The target is a bacterial RelE domain protein, the toxin component of a toxin-antitoxin system.

Target sequence: MAKLTEKQNREVPFELCFKYHLENGYTFKELTPENVKQFQIFLNKVSQMTVTQVDKAYSHKPDTDDVYNGMQVYHYAVTEVFRIHVVIEAGYYKIIRLDPRHKVHRS

Starting nanobody, numbered sequentially along the chain: QVQLQESGGGLVQAGGSLRLSCAVSGITVSSTFMYWYRQAPGKQRELVAIITPDSNLMYADSAKGRFTISRDNTKNTVYLQMDNLKPEDTAVYYCNAAAYSDDYWGQGTQVTVSS

Folding the sequences together gives this model.
């Protein structure tokens, strides 16, 4: 599988969903005050973007081993280090981890 | 302390080219999400291009294929090469950095494309 939903109409607004419980160790508790501000800036930027624009700027190639409930997990860069992790389900980007220190899939 | 200074704007004929520069101090462009925005009279400011710390590039549809964002890490400078310019590209162009806990903006540089 190549890119996240590239073959679908991706000129729709990007929307992030908090359906699932965030994984222990990757919740809001892990965010410093600086991380909270960084996340807010990211949300403000992406709120003005389509899915295509967000993916080109912020998404990274997925690790094919990073799977959640049978779904490929995708990573989005909030900063050079801070990642959020999502699955795409029913047309929504559903967050499962806040990773401010880039602990998951660190090369 | 963080400063962004754009240059390279001006008046150009349709079909021409311009290269905008954004000299940055107080932050390192190679580790920072860097953006170009533009605002035409009477319109909302709109995203033009992004270059990220991982060197991902994004372009708005209006810029795709004609504009190229780049950076020179030794000069701590970001560029926007604009080719095949159209009157619709007339706007004030802004450099923007999402760094630390803030958004930083330059003063803007006017680009005017005449028919």
């Amino acid at each position: 599988m190549a890119k996240l939903t590239e073959k679908q109409n991706r000129e729709v607004p990007f929307e992030l969903c908090f359906k699932y419980h965030l994984e222990n160790g990757y919740t809001f508790k892990e965010l410093t005050p600086e991380n909270v501000k960084q996340f807010q800036i990211f949300l403000n930027k992406v709120s003005q973007m389509t899915v295509t624009q967000v993916d080109k700027a912020y998404s990274h190639k997925p690790d094919t081993d990073d799977v959640y409930n049978g779904m490929q997990v995708y990573h989005y860069a909030v900063t050079e280090v801070f990642r959020i992790h999502v699955v795409i389900e029913a047309g929504y980007y559903k967050i499962i981890r806040l990773d401010p220190r880039h602990k998951v899939h660190r090369s | 302390q963080v400063q962004l200074q754009e240059s390279g704007g001006g008046l150009v004929q349709a079909g021409g080219s311009l290269r905008l520069s954004c000299a940055v101090s107080g932050i390192t462009v190679s580790s920072t999400f860097m953006y170009w925005y533009r605002q035409a009279p009477g319109k909302q400011r709109e995203l033009v291009a992004i270059i990220t710390p991982d060197s991902n590039l994004m372009y708005a549809d209006s810029a795709k294929g004609r504009f190229t964002i780049s950076r020179d890490n030794t000069k701590n400078t970001v560029y926007l090469q604009m080719d095949n310019l159209k009157p619709e590209d007339t706007a004030v162009y802004y450099c923007n950095a999402a760094a630390y806990s803030d958004d930083y903006w330059g003063q803007g540089t006017q680009v005017t494309v005449s028919s």

All structures and binding effects described here are predicted by computation, not measured.

## Design 1

What happens when the binder takes Met58→Phe + Ala98→Lys + Asp103→Asn? It ranks far worse than the start, with no reliable placement on the target. Asn103 lacks the charge for Asp103's salt bridge to target Lys45, and Lys98 may add repulsion nearby. Met58's packing on target Gln53 and Lys56 is also at stake, so the cause is uncertain.

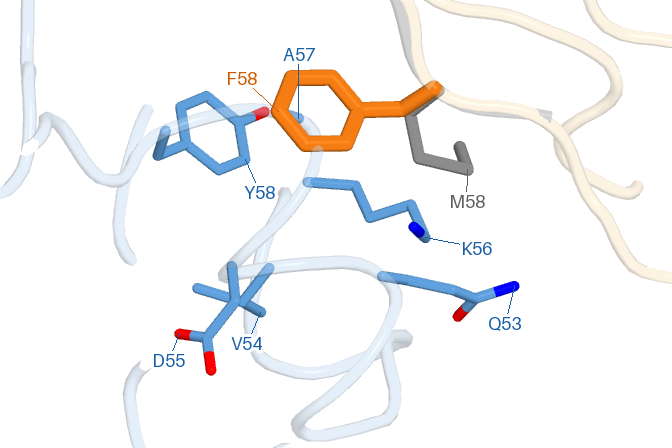
Met58→Phe overlaid on the earlier pose, with the old side chain gray, the new one orange and target residues Gln53 through Tyr58 blue. The close-ups each come from a single predicted structure, whose polar contacts are dashed; the text goes by what most predictions agree on, which may be fewer bonds.

## Design 2

How does Asn56→Ser + Asn96→Ile + Tyr100→Glu fare? This also ranks far worse than the start, and no convincing complex emerges. Binder Asn56 and Tyr100 only graze the target, whereas Asn96 hydrogen-bonds to target Lys45. Isoleucine's side chain cannot do that, making it a plausible culprit.

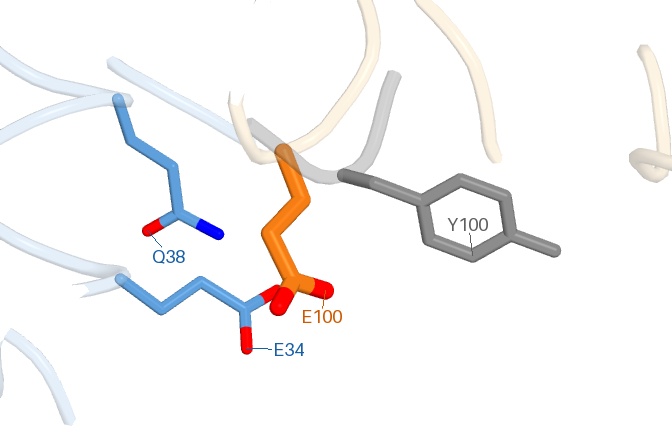
Tyr100→Glu overlaid on the earlier pose, near target Glu34 and Gln38.

## Design 3

What does Asp54→Glu do alone? The design ranks better and becomes the running best. Aspartate only brushes target His60, while glutamate packs against it, probably because it carries the same charge one carbon farther. Elsewhere, binder Tyr100 gains a backbone hydrogen bond to target Gln38, and binder Ser101 settles against target Glu34.

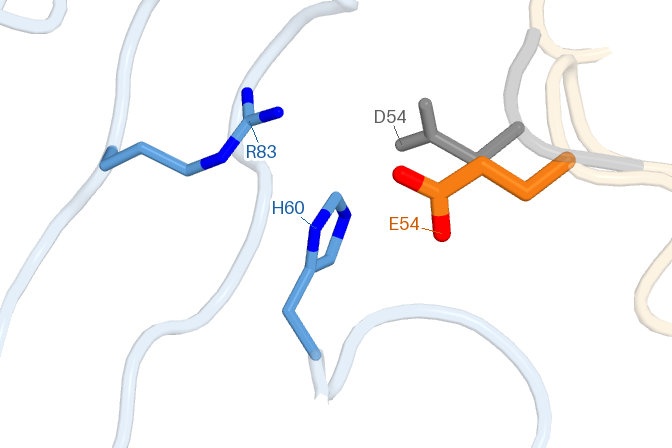
Asp54→Glu with target His60 and Arg83.

## Design 4

And Ser101→Tyr? It ranks about level with the running best and is not kept. Serine rests against target Glu34 and Lys37, tyrosine against Glu34 alone, so the large ring appears to offer no net advantage.

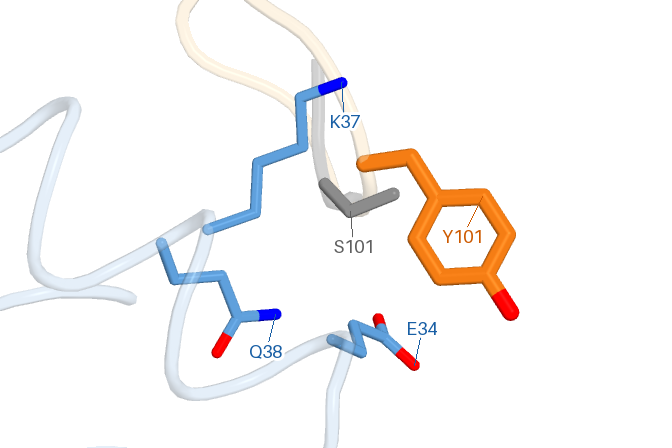
Ser101→Tyr beside target Glu34, Lys37 and Gln38.

## Design 5

Where does Tyr35→His + Tyr59→Arg + Asn96→His land? It ranks far worse, with no dependable pose. Binder Tyr59 has little contact to lose, but Tyr35 packs on target Lys45 and hydrogen-bonds to target Tyr58, while binder Asn96 bonds to that same lysine. Histidines may be unable to reproduce this geometry.

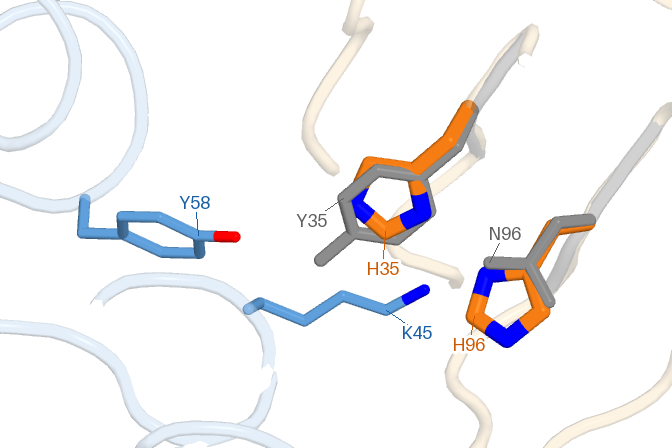
Tyr35→His + Asn96→His overlaid on the earlier pose, with target Lys45 and Tyr58.

## Design 6

What would you expect from Tyr35→Gln + Tyr100→Arg + Asp103→Glu? The result ranks far worse, and its placement is uncertain. Two of the binder's partners for target Lys45 change together: glutamine lacks Tyr35's aromatic surface, and glutamate lengthens Asp103's reach. Neither effect can be separated from that of the new arginine.

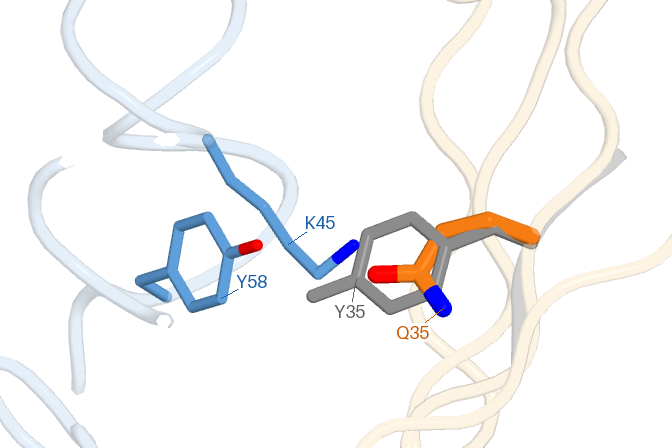
Tyr35→Gln with target Lys45 and Tyr58.

## Design 7

How about Met58→Val + Asp102→Gly? This pair ranks better and is carried forward. Valine keeps methionine's packing on target Gln53 and Lys56 and adds Ala57, while binder position 102 stays peripheral. Binder Asn56 and Leu57 gain hydrogen bonds with target Lys56, suggesting that compact valine lets the loop sit closer. Some contacts disappear, including binder Tyr37's bond to target Lys45 and binder Glu54's packing on target His60.

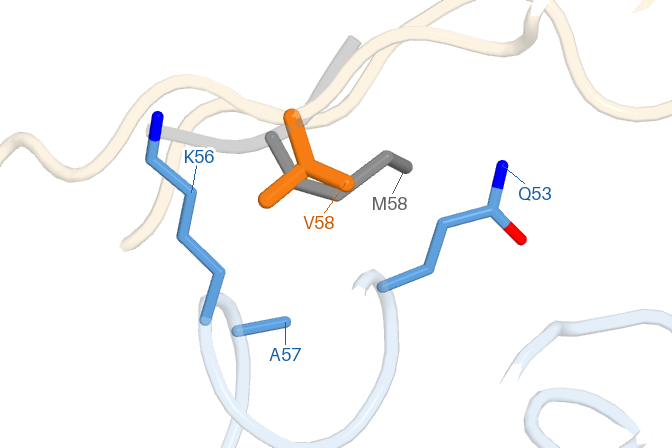
Met58→Val among target Gln53, Lys56 and Ala57.

## Design 8

What follows from Leu57→Thr + Val58→Leu + Tyr100→Gly? The design ranks worse than the running best. Leucine touches the same target residues as valine, and glycine retains the backbone bond to target Gln38. However, both new hydrogen bonds to target Lys56 vanish, and binder Leu47 and Ile50 leave target Met49, which may explain the decline.

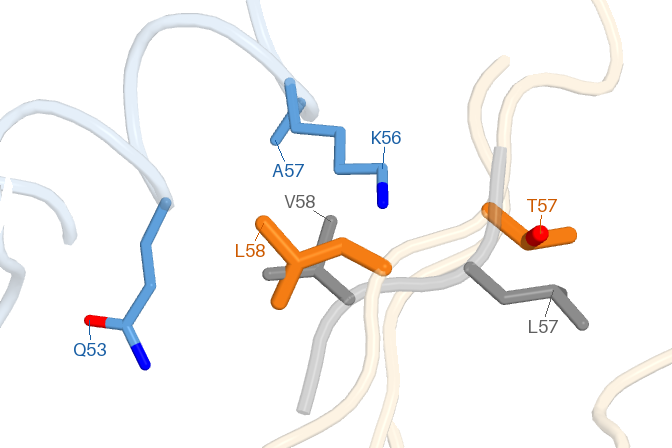
Val58→Leu + Leu57→Thr with target Gln53, Lys56 and Ala57.

## Design 9

Which way does Tyr35→Ala + Asp103→Glu go? It ranks far worse. Glutamate preserves the packing on target Ile41 and the salt bridge to Lys45, but alanine loses tyrosine's contacts with target Lys45 and Tyr58. The missing tyrosine is therefore the likelier cause.

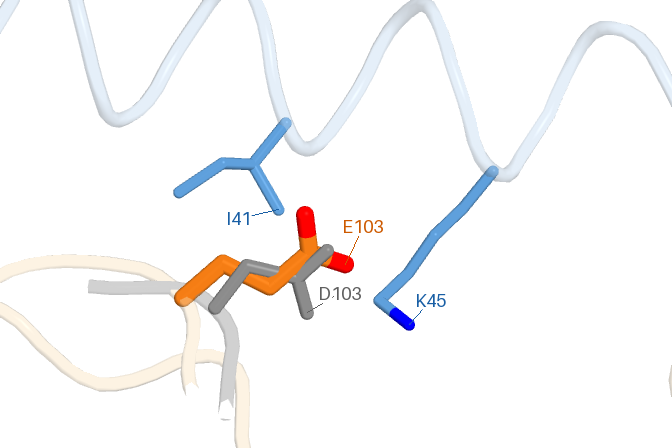
Asp103→Glu with target Ile41 and Lys45.

## Design 10

What about Thr32→His + Phe33→Arg + Tyr100→Gly? This design ranks better, and all three substitutions enter the running best. Arginine packs on target Tyr58 as phenylalanine does, and adds hydrogen bonds to the backbone of target Ala57 and Ala77. A long stem ending in hydrogen-bond donors plausibly suits both jobs, though its effect is not isolated.

Binder position 32 makes no lasting contact before or after. Gly100 keeps the backbone bond to target Gln38, which needs no side chain, and binder Ser101 regains packing on target Glu34 and Lys37.

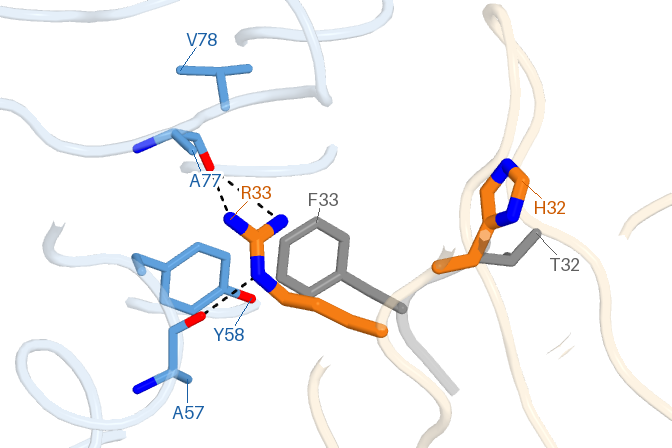
Phe33→Arg + Thr32→His with target Ala57, Tyr58, Ala77 and Val78.

## Design 11

How does Arg33→Phe + Asn56→Lys + Gly100→Asp compare? It ranks worse. Phenylalanine lies against target Tyr58 and Thr79 but cannot supply arginine's hydrogen bonds. The new lysine bonds to the target backbone at Ser59 instead of Lys56, and aspartate bonds to target Gln38. These contacts apparently fail to compensate, and binder Ser101 also loses its packing.

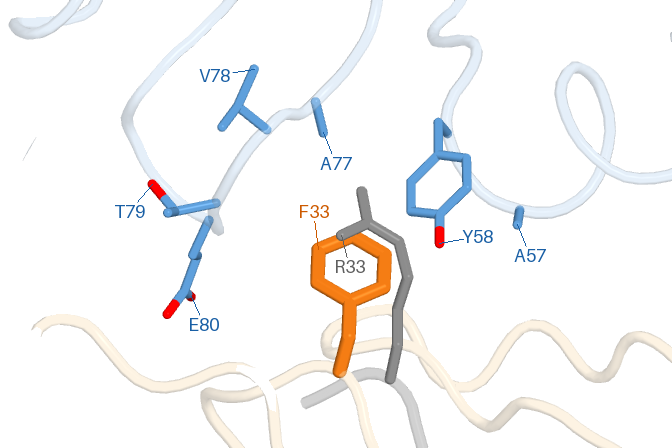
Arg33→Phe with target Ala57, Tyr58 and Ala77 through Glu80.

## Design 12

What comes of Arg33→Tyr + Ile50→Leu + Tyr59→Arg? The combination ranks worse. Tyrosine keeps the bond to the backbone of target Ala57 but misses Ala77, and leucine shifts from target Met49 to Ala57. Binder Arg59 gains a backbone bond to target Gln53, while binder Asn56 loses its bond to target Lys56. Any of these losses could contribute.

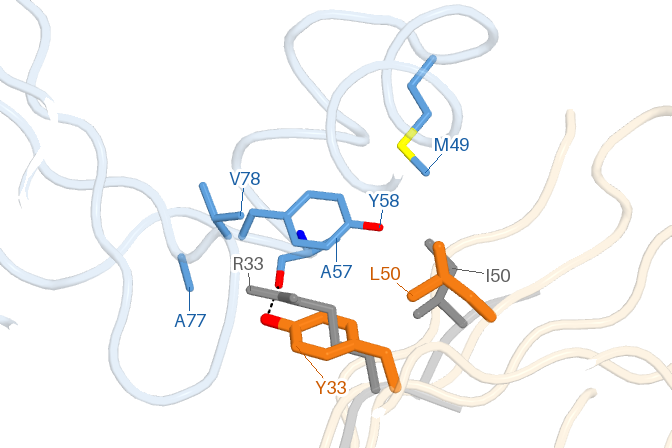
Arg33→Tyr + Ile50→Leu near target Met49, Ala57, Tyr58 and Ala77.

## Design 13

Where would you place Arg33→Phe + Glu54→Pro + Leu57→Phe? It ranks far worse than the running best. Binder position 33 again keeps its packing on target Tyr58 but loses its hydrogen bonds. Positions 54 and 57 give up light contacts, and binder Asn56's bond disappears. Proline's rigid backbone might also distort the loop.

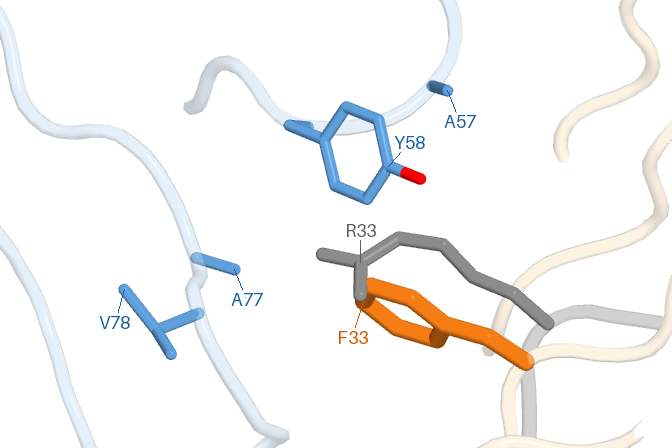
Arg33→Phe beside target Ala57, Tyr58, Ala77 and Val78.

## Design 14

What is the effect of Ile50→Val + Asp103→Gly? The pair ranks far worse and yields no trustworthy complex. Glycine removes the side chain that packs on target Ile41 and pairs with Lys45, while valine shortens the one resting on target Met49. Both patches are probably weakened.

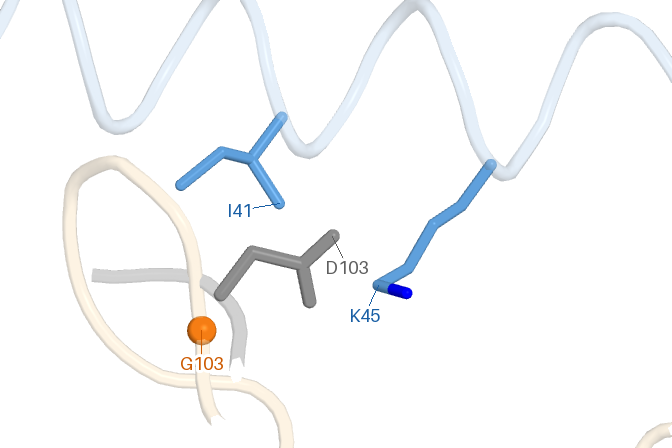
Asp103→Gly overlaid on the earlier pose, with target Ile41 and Lys45.

## Design 15

And Tyr35→Arg + Thr52→Ser + Ala98→Ile? This ranks far worse too, with no settled pose to inspect. Arginine would bring positive charge beside target Lys45, serine trims the side chain touching target Ala57, and isoleucine could crowd target Ile41 and Lys45.

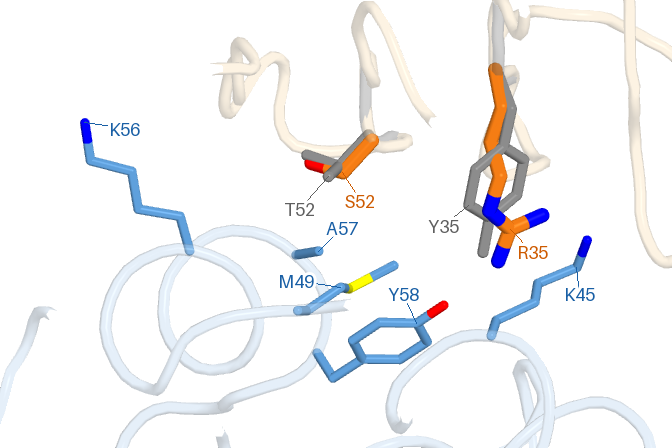
Tyr35→Arg + Thr52→Ser overlaid on the earlier pose, near target Lys45, Ala57 and Tyr58.

## Design 16

How does the binder respond to Ile50→Phe + Ala98→Val? It ranks far worse. Phenylalanine reaches target Ala57 as well as Met49, and valine packs on target Ile41, which alanine only skims. Yet binder Thr52 and Val58 lose target Ala57, and binder Gly100 loses its bond to target Gln38. The added bulk seems to displace existing contacts.

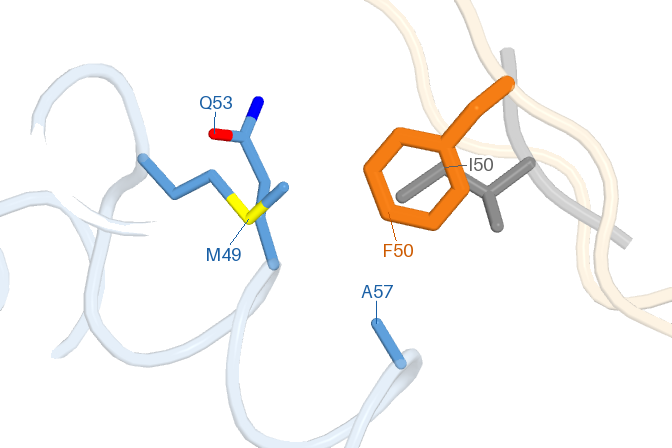
Ile50→Phe with target Met49, Gln53 and Ala57.

## Design 17

What happens with Ile50→Leu + Glu54→Thr + Ser101→His? The design ranks worse. Leucine again trades target Met49 for Ala57, threonine loses the faint contact with target His60, and histidine only brushes target Glu34 and Lys37, where serine packs. The cost may be spread across these changes.

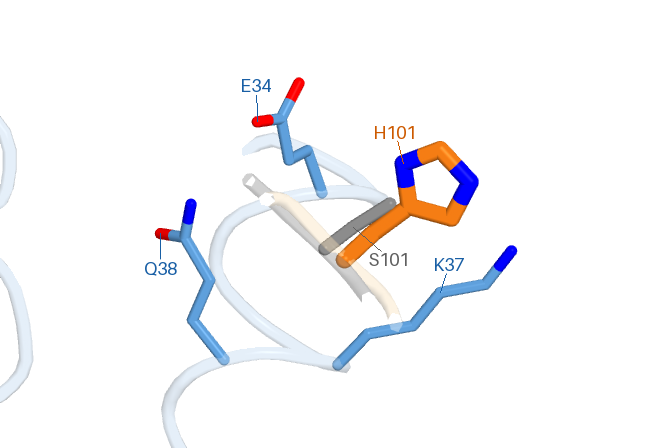
Ser101→His beside target Glu34, Lys37 and Gln38.

## Design 18

What does Tyr35→Ser do by itself? It ranks far worse. Serine keeps a hydroxyl but holds neither target Lys45 nor Tyr58, presumably because it is too short. Binder Ile50 also leaves target Met49, and new bonds to target Glu80 do not compensate. This single substitution isolates Tyr35's predicted importance.

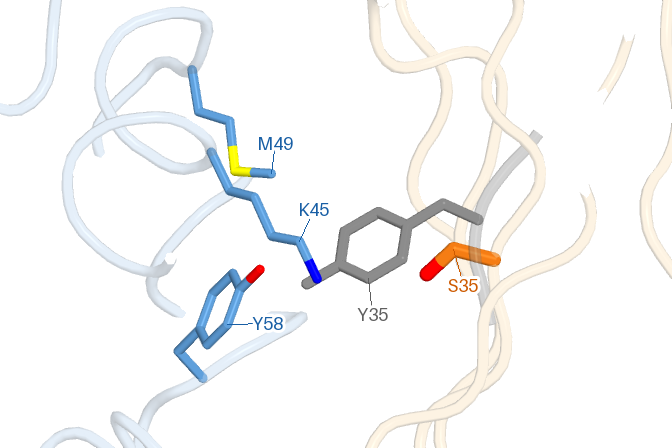
Tyr35→Ser with target Lys45, Met49 and Tyr58.

## The resulting design

Design 10 is the overall best and ranks far better than the start, with a confidently predicted interface. It carries Thr32→His + Phe33→Arg + Asp54→Glu + Met58→Val + Tyr100→Gly + Asp102→Gly.

Final sequence: QVQLQESGGGLVQAGGSLRLSCAVSGITVSSHRMYWYRQAPGKQRELVAIITPESNLVYADSAKGRFTISRDNTKNTVYLQMDNLKPEDTAVYYCNAAAGSGDYWGQGTQVTVSS

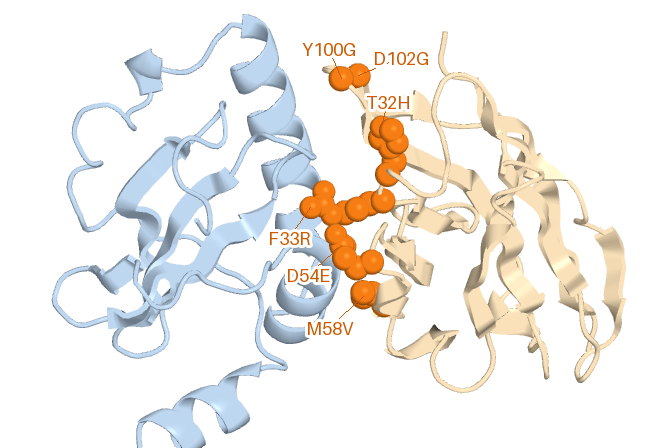
The whole final complex, with the target pale blue, the binder pale orange and side chains that differ from the start as orange spheres.

## What this target wants

The predictions favor surrounding target Lys45 with the binder's Tyr35 ring, a hydrogen-bonding Asn96 and an acidic Asp103. Tyr35, which also bonds to target Tyr58, has the clearest support; the other two change only alongside further substitutions.

They also favor binder Arg33 for bonding to the target backbone, Leu47 and Ile50 for hydrophobic packing on target Met49, and compact Thr52 and Val58 against target Ala57. Binder Asn56 supplies another hydrogen bond, and glutamate is preferred to aspartate at 54, although its packing does not persist. Small residues suffice at binder positions 100 and 101.

The changes to avoid, on these predictions, are replacing the binder's Tyr35, removing the charge at 103, exchanging Arg33 for an aromatic ring, swapping Ile50 for leucine, and enlarging positions 50 and 98 together.